A glutamate lies on a strand of the target, its negative charge close to a lysine and a phenylalanine ring. It belongs to the flagellar assembly factor FliW from Ignavibacteria, and the binder facing it is a nanobody. All structures and outcomes here come from computation, and no affinity has been measured.

Target: MSDIKEIKFNLIKVTTEQFAALDIPTEDQKIVFNSSFKFGLSFEEKRIGVFTNFSYLTDKMPFLLLESGCHFTIEEDYWDKISNKETKSALLPKGFVSHLLMLSVGTARGILHAKTENTPYNEFIIPLINVTEAVKADIELSDNREIK

Starting nanobody: DVQLVESGGGSVQAGGSLRLSCAASGKTSSLFLMGWFRQAPGKEREGVAAGDRRFGNTYYADSVKGRFTVSLDNAENTVYLQMNSLKPEDTALYYCAALTKNAEITSGSSKFPYWGQGTQVTVSS

Computed backbone of the complex, before any changes:
């Protein structure tokens, strides 16, 4: 992470990809939290998408779901360093990916609060996520249609 | 407007297997989660299993975990439920249900907006 503060990137788009609130569980049911993350690349636009999916479940069935996306542009000098024009791919250092993920989790937490304000679902908070545990290695991304 | 059609129900002996299918038609591009619910006589409908289209996450009720497997074929807009090691208590009317991806917010809660007609599964001792 020592070079991360020299990388110029911008958050340029935030999306709510999915939100659903279903029947709230009874007090006797165990509640479980799940998280999933995906990364996408638009090679032409030099953009990285970070998609976070959070769900709360009872008996392993979901009752509160949120997927949000954060879209970042990468400054040209750093993009040239990490990209491969032949394969239309980019190799992202794990520290950089972790940083983007941390920002994206925080964004999702705010979205969930706003979506659930003044409802019983507002008590469900996305917990602190250990991004260094979630991102253990550098990530190679190929061009991905999902990030438009 | 999405229509869901289940198939594959029937009668089996305890310990047997069945595979349910649910095909979605209509405006299916907005589907993000498909799943299975069941209702036994005199009981409330309960969730069984579900899968999401985007992350491939699967969800199972504790009573069926390890015995049932949900899978999705996104190209065919179809969800499957493989039911193994069936027990008499699995006897129920099984419904397919689906959620659409919708950026618009309905305040409070939302139910699954799309349901199939149900397919009967009967497990005899």
């Amino acid at each position: 992470m020592s070079d991360i503060k020299e990388i110029k990137f911008n958050l340029i788009k935030v999306t709510t990809e999915q939100f659903a609130a279903l029947d709230i569980p009874t007090e006797d049911q165990k509640i479980v939290f799940n998280s999933s993350f995906k990364f996408g690349l638009s090679f032409e636009e030099k953009r990285i998408g970070v998609f976070t999916n959070f769900s709360y479940l009872t008996d392993k069935m979901p009752f509160l779901l949120l997927e949000s996306g954060c879209h970042f542009t990468i400054e040209e000098d750093y993009w040239d360093k990490i990209s491969n024009k032949e394969t239309k791919s980019a190799l992202l250092p794990k520290g950089f990916v972790s940083h983007l993920l941390m920002l994206s989790v925080g964004t999702a937490r705010g979205i969930l609060h706003a979506k659930t304000e003044n409802t019983p679902y507002n008590e469900f908070i996305i917990p602190l996520i250990n991004v260094t545990e979630a991102v253990k290695a550098d990530i190679e991304l190929s061009d991905n249609r999902e990030i438009k | 407007d999405v229509q869901l059609v289940e198939s594959g129900g029937g009668s089996v002996q305890a310990g047997g297997s069945l595979r349910l299918s649910c095909a979605a038609s209509g405006k299916t591009s907005s589907l993000f989660l498909m799943g299975w619910f069941r209702q036994a006589p005199g009981k409330e409908r309960e969730g069984v299993a579900a899968g999401d289209r985007r992350f491939g996450n699967t969800y199972y009720a504790d009573s069926v975990k390890g015995r049932f497997t949900v899978s999705l074929d996104n190209a065919e807009n179809t969800v499957y439920l493989q039911m193994n090691s069936l027990k008499p208590e699995d006897t129920a009317l099984y419904y397919c249900a689906a959620l659409t991806k919708n950026a618009e917010i309905t305040s409070g809660s939302s139910k699954f907006p799309y349901w199939g007609q149900g397919t009967q599964v009967t497990v005899s001792s």

Numbering runs sequentially along each chain, without an antibody scheme. Every substitution is in the binder, and each mutant is compared with its parent sequence, the best design so far.

## F55Y and Y59I

How do F55Y and Y59I alter the interaction with the target? They are predicted to leave it essentially unaltered. In CDR2, Y55 still lies against target S36, F37, K38, N53 and E67, losing F51 but gaining a hydrogen bond to E67. Binder I59 covers target L57 and P62, as tyrosine does. The parent sequence stays.

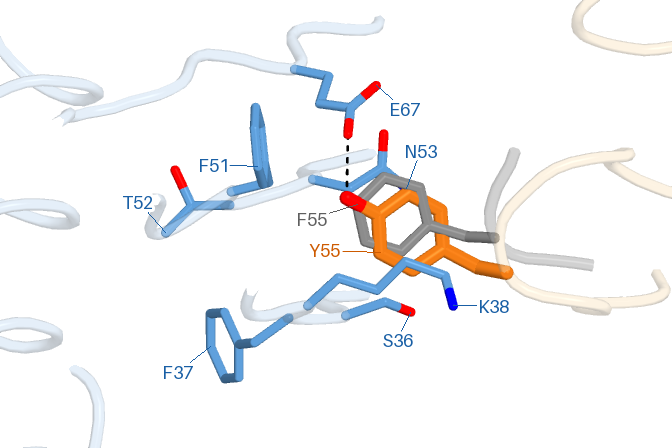
F55Y is shown with the old side chain gray, the new one orange, and target residues including F51 and E67 blue. Each close-up shows one of several predicted models, with close polar atoms joined by dashes; only those that persist from model to model count as bonds in the text.

## F32S and R54F

Would ordering F32S with R54F give a better binder? No, a roughly equivalent one is predicted. In CDR1, S32 keeps contact with target Q18 and adds a hydrogen bond. In CDR2, F54 retains the backbone bond to target K38 but exchanges salt bridges with E67 and E146 for packing against F51. Gains and losses may cancel, and neither substitution is kept.

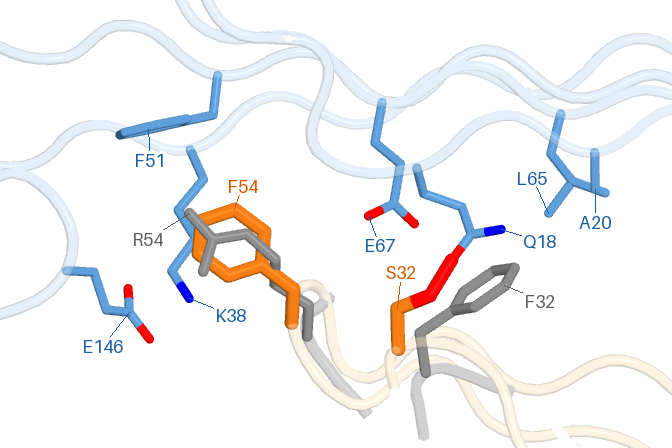
R54F and F32S are shown with target Q18, K38, F51 and E67.

## R54Y and K111L

Do R54Y and K111L undermine what the parent sequence does well? Yes, predicted binding suffers greatly. Binder R54 forms salt bridges with target E67 and E146, while K111 in CDR3 only grazes target L22. The mutant cannot be placed reliably. Lost charge at 54 seems an incomplete explanation, since phenylalanine is tolerated there alongside F32S.

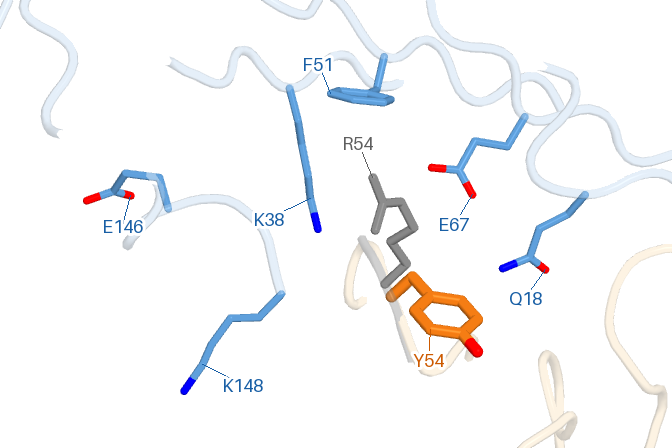
R54Y is shown with target K38, E67 and E146.

## F55D and A103H

Would the F55D, A103H mutant bind less well? Yes, far less well by prediction, with no dependable pose. Binder F55 spreads across the target patch around F37, K38 and F51, whereas A103 in CDR3 has no lasting contact. Replacing the ring with a short acid beside target E67 plausibly costs packing and adds repulsion, though A103H may contribute.

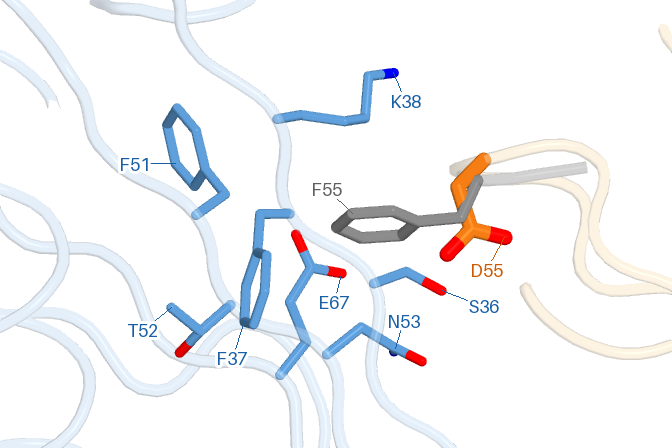
F55D is overlaid on the parent's pose, with target F37, K38, F51 and E67.

## N57R and S110F

What binding outcome is expected from N57R with S110F? It is likely to be severely impaired. Binder N57 in CDR2 hydrogen-bonds to target S36, and S110 in CDR3 brushes target L22. Both replacements are much bulkier and might crowd the interface, but no trustworthy pose emerges to show this.

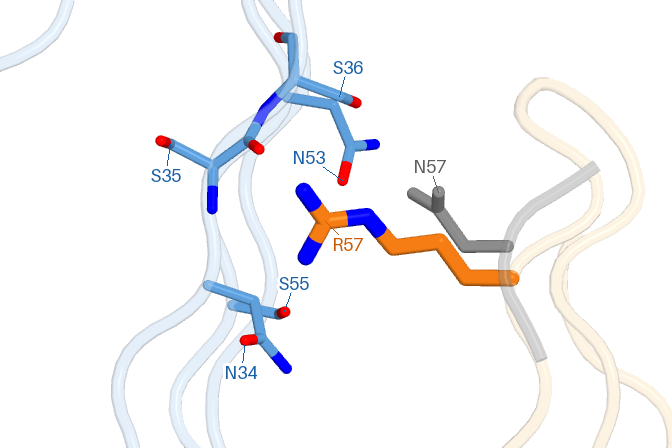
N57R is shown with target N34, S36 and N53.

## Y59F and F112V

Say we engineer in Y59F and F112V: gain, loss or no real change? A predicted loss, with the binder's placement uncertain. In the parent, Y59 rests on target L57 and P62, and F112 in CDR3 on target L22. Both replacements are hydrophobic, so the missing hydroxyl or valine's shorter reach could matter.

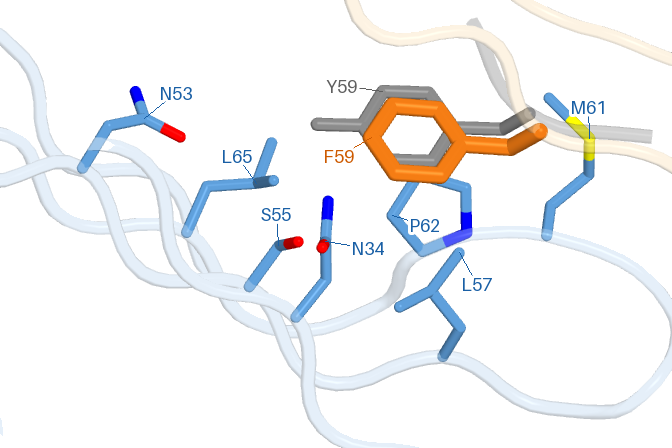
Y59F is shown with target L57, M61 and P62.

## R54Y and S110I

How do R54Y and S110I alter the interaction? It is greatly diminished in the prediction, and no clear pose remains. Tyrosine cannot reproduce arginine's salt bridges to target E67 and E146, and isoleucine adds bulk near target L22. Both R54Y mutants fare badly, which casts suspicion on that tyrosine without isolating it.

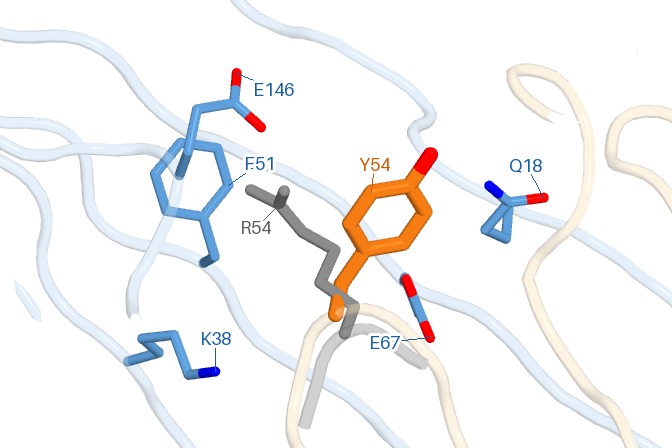
R54Y is shown with target F51, E67 and E146.

## F32I and Y59G

Would F32I with Y59G give a better binder? No, a much worse one is expected. Binder F32 leans on target Q18, and binder Y59 on target L57 and P62. The mutant has no settled pose, but glycine removes the side chain that does this packing and may loosen the backbone. The share due to F32I is unknown.

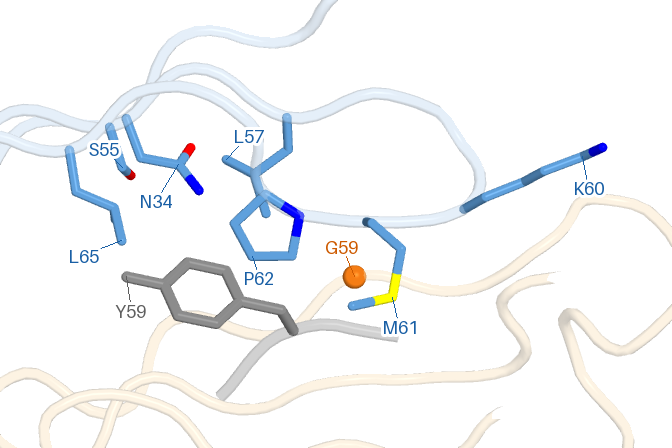
Y59G is shown with target L57, P62 and L65.

## N57M and S110D

Do N57M and S110D undermine the parent sequence? Yes, modelled binding is weaker, and the pose is unresolved. Methionine lacks the amide with which asparagine can bond to target S36, while aspartate brings charge near the hydrophobic target L22. Either could be responsible.

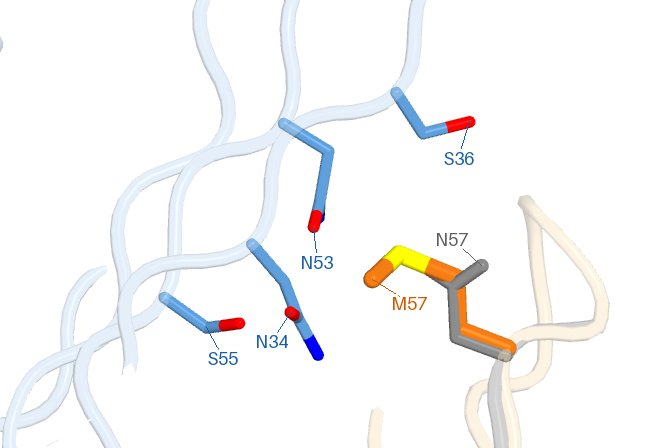
N57M is shown with target S36, N53 and S55.

## A103T and F112Y

Would the A103T, F112Y mutant bind less well? No, it is predicted to bind better. Where A103 has no stable partner, binder T103 pairs its backbone with that of target F19 and rests against A20. Binder Y112 preserves the contact with target L22, although binder T100 loses its backbone bond to target Q18. Closer pairing of CDR3 with this strand may explain the gain, and both substitutions carry forward.

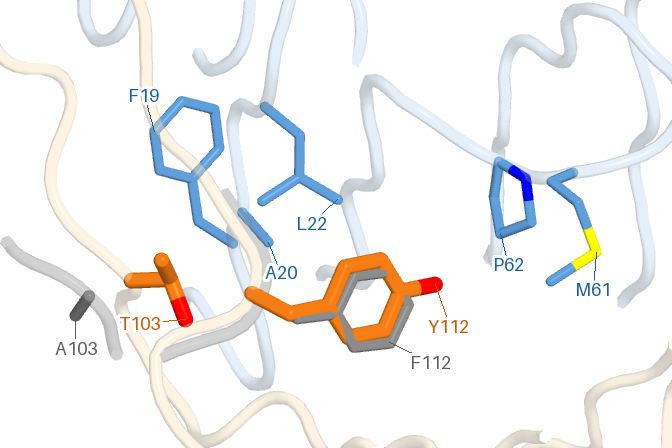
A103T and F112Y are shown with target F19, A20 and L22, the old binder overlaid on the new pose.

## L99V and E104L

What outcome is expected from L99V with E104L? Binding is likely to be greatly improved. In CDR3, V99 keeps leucine's contact with target L22. Binder E104 hardly reaches target A21, but L104 nestles against target F19, T119 and Y121, a largely aromatic patch that should suit leucine better than an acid. Binder T103 and I105 gain backbone bonds to target A21 and Y121 respectively, while some packing on target M61 and A21 disappears. Both substitutions join the parent sequence.

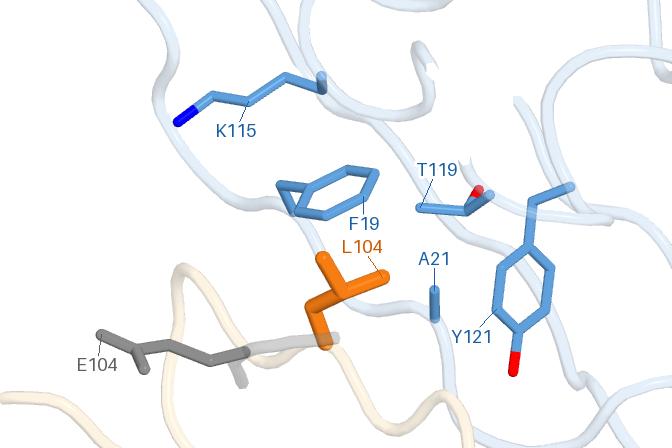
E104L is shown with target F19, T119 and Y121.

## Y59I and L104N

Say we introduce Y59I and L104N: does binding gain, lose or hold? The prediction is a large loss, without a reliable pose. Asparagine puts a polar amide where leucine meets target F19, T119 and Y121. That is the likelier cause, because I59 maintains packing on target L57 and P62 in the first mutant, albeit in another background.

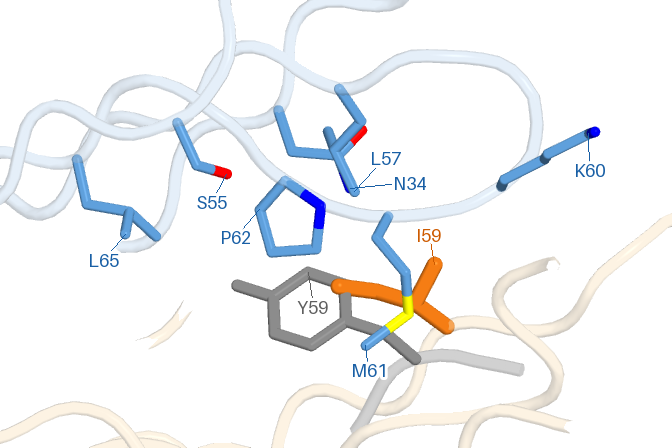
Y59I is shown with target L57, M61 and P62.

## Y59P and N102T

How do Y59P and N102T alter the interaction? The computed interaction is sharply diminished, and the new contacts cannot be assigned. Proline may distort the strand that holds binder Y59 against target L57 and P62. In CDR3, a branched threonine could also disturb the backbone pairing of N102 with target F19.

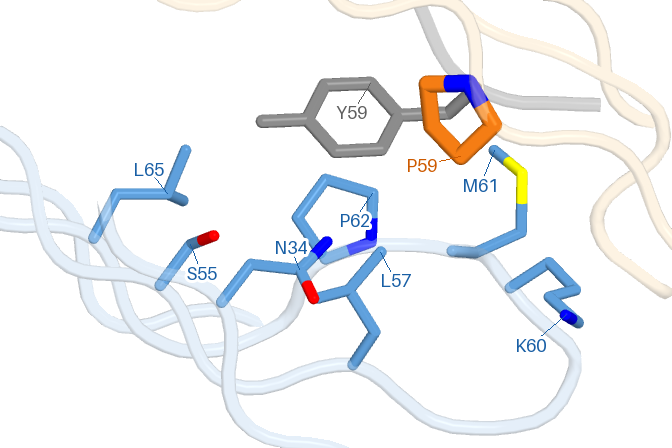
Y59P is shown with target L57, K60 and P62.

## V99L and N102G

Would ordering V99L with N102G give a better binder? No, a far worse one is predicted. Binder V99 sits against target L22, whereas L99 only skims target Q18, A20 and L65. Binder G102 trades backbone pairing with target F19 for a bond to Q18, and binder F32 loses target A20 and L65. A larger side chain and a more flexible backbone may together shift CDR3.

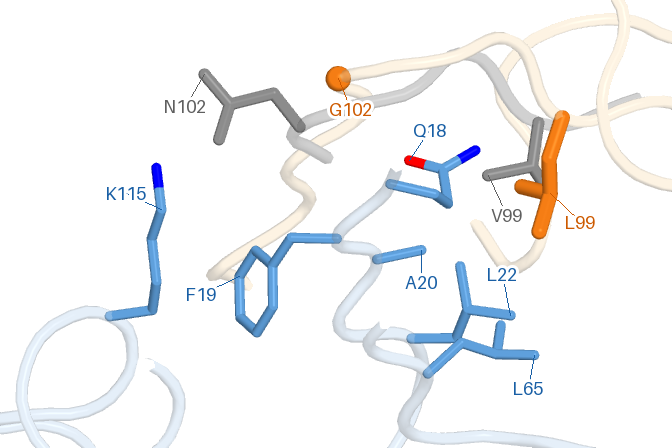
N102G and V99L are shown with target Q18, F19, A20 and L22.

## R54G and K101N

Do R54G and K101N undermine what the parent sequence does well? No, they are predicted to build on it. Glycine gives up arginine's salt bridge to target E67 and its packing around E17, Q18 and F51. In CDR3, however, N101 keeps lysine's contact with target Q18 and adds hydrogen bonds to the backbone of E17 and F19. These may outweigh the losses, which include binder T103's contacts with target F19 and A20. Both substitutions are kept.

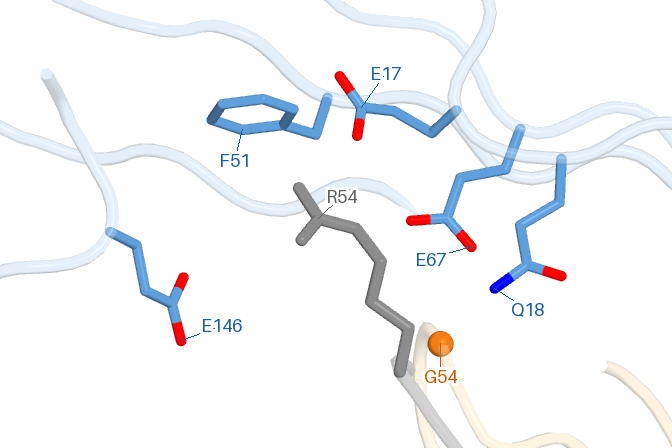
R54G is shown with target E17, Q18, F51 and E67.

## L33G and G54R

Would the L33G, G54R mutant bind less well? Yes, much less well in the model, which finds no convincing pose. Binder L33 in CDR1 lies against target P62, while binder G54 scarcely meets target K38 and E67. Earlier parents accommodate R54, so losing the leucine is the more plausible cause, though it is not tested alone.

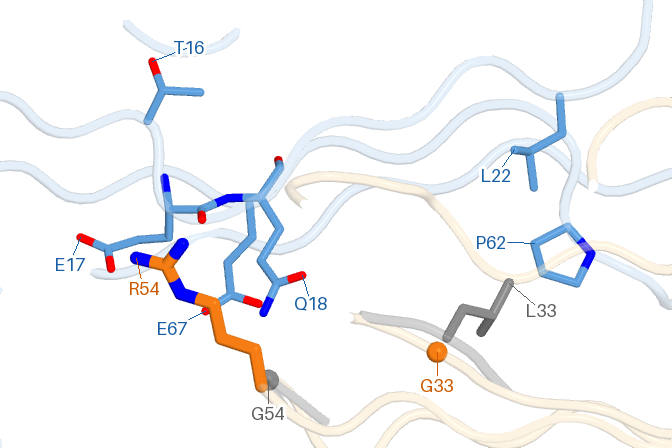
G54R and L33G are overlaid on the parent's pose, with target Q18, P62 and E67.

## D52Y and T100P

What outcome is expected from D52Y with T100P? Binding is likely to be improved. In CDR2, D52 only brushes target N53, but Y52 fits against target Q18, N53 and L65 and hydrogen-bonds to N53 and E67. A neutral hydroxyl probably suits that glutamate better than another acid does. Binder P100, like threonine, makes little contact with target F19, but might stiffen CDR3. Both substitutions are kept.

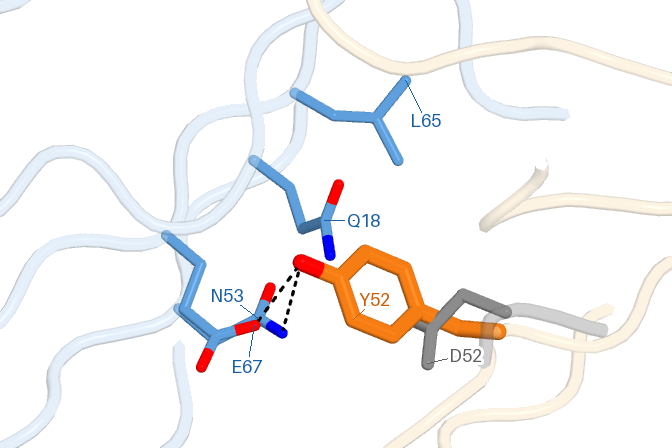
D52Y is shown with target Q18, N53, L65 and E67.

## The resulting design

The best design carries D52Y, R54G, L99V, T100P, K101N, A103T, E104L and F112Y. It has a confidently modelled interface and is predicted to bind far better than the starting nanobody.

Final sequence: DVQLVESGGGSVQAGGSLRLSCAASGKTSSLFLMGWFRQAPGKEREGVAAGYRGFGNTYYADSVKGRFTVSLDNAENTVYLQMNSLKPEDTALYYCAAVPNNTLITSGSSKYPYWGQGTQVTVSS

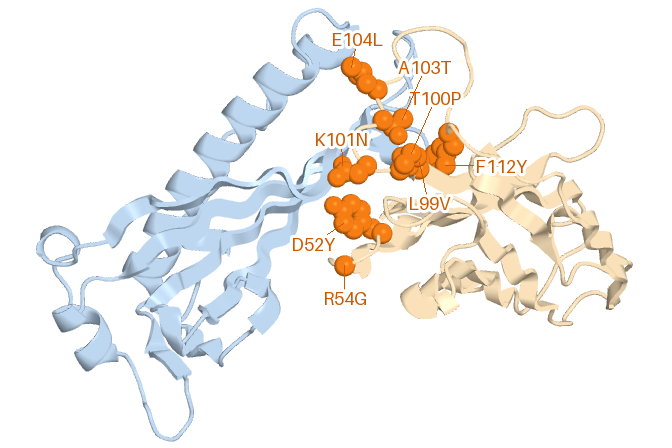
The whole final complex is shown with the target pale blue, the binder pale orange and the changed side chains as orange spheres.

The predictions favor a CDR3 that follows the target strand from E17 to A21, with an amide at binder 101 and backbone pairing from 102, 103 and 105. They favor a hydrophobic side chain at binder 104 against target T119 and Y121, and a compact valine at binder 99 and a ring at 112 against target L22.

Elsewhere they favor tyrosine at binder 52 to meet target N53 and E67, an aromatic ring at binder 55, a small polar residue at 57, and hydrophobic bulk at 33 and 59 over target P62. A salt bridge from binder 54 appears dispensable.

Binder choices that accompany predicted losses include glycine at 33, 59 or 102, proline at 59, tyrosine at 54, aspartate at 55, long side chains at 57 and asparagine at 104. The predictions argue for avoiding them, although every mutant pairs two substitutions, so each preference remains an inference.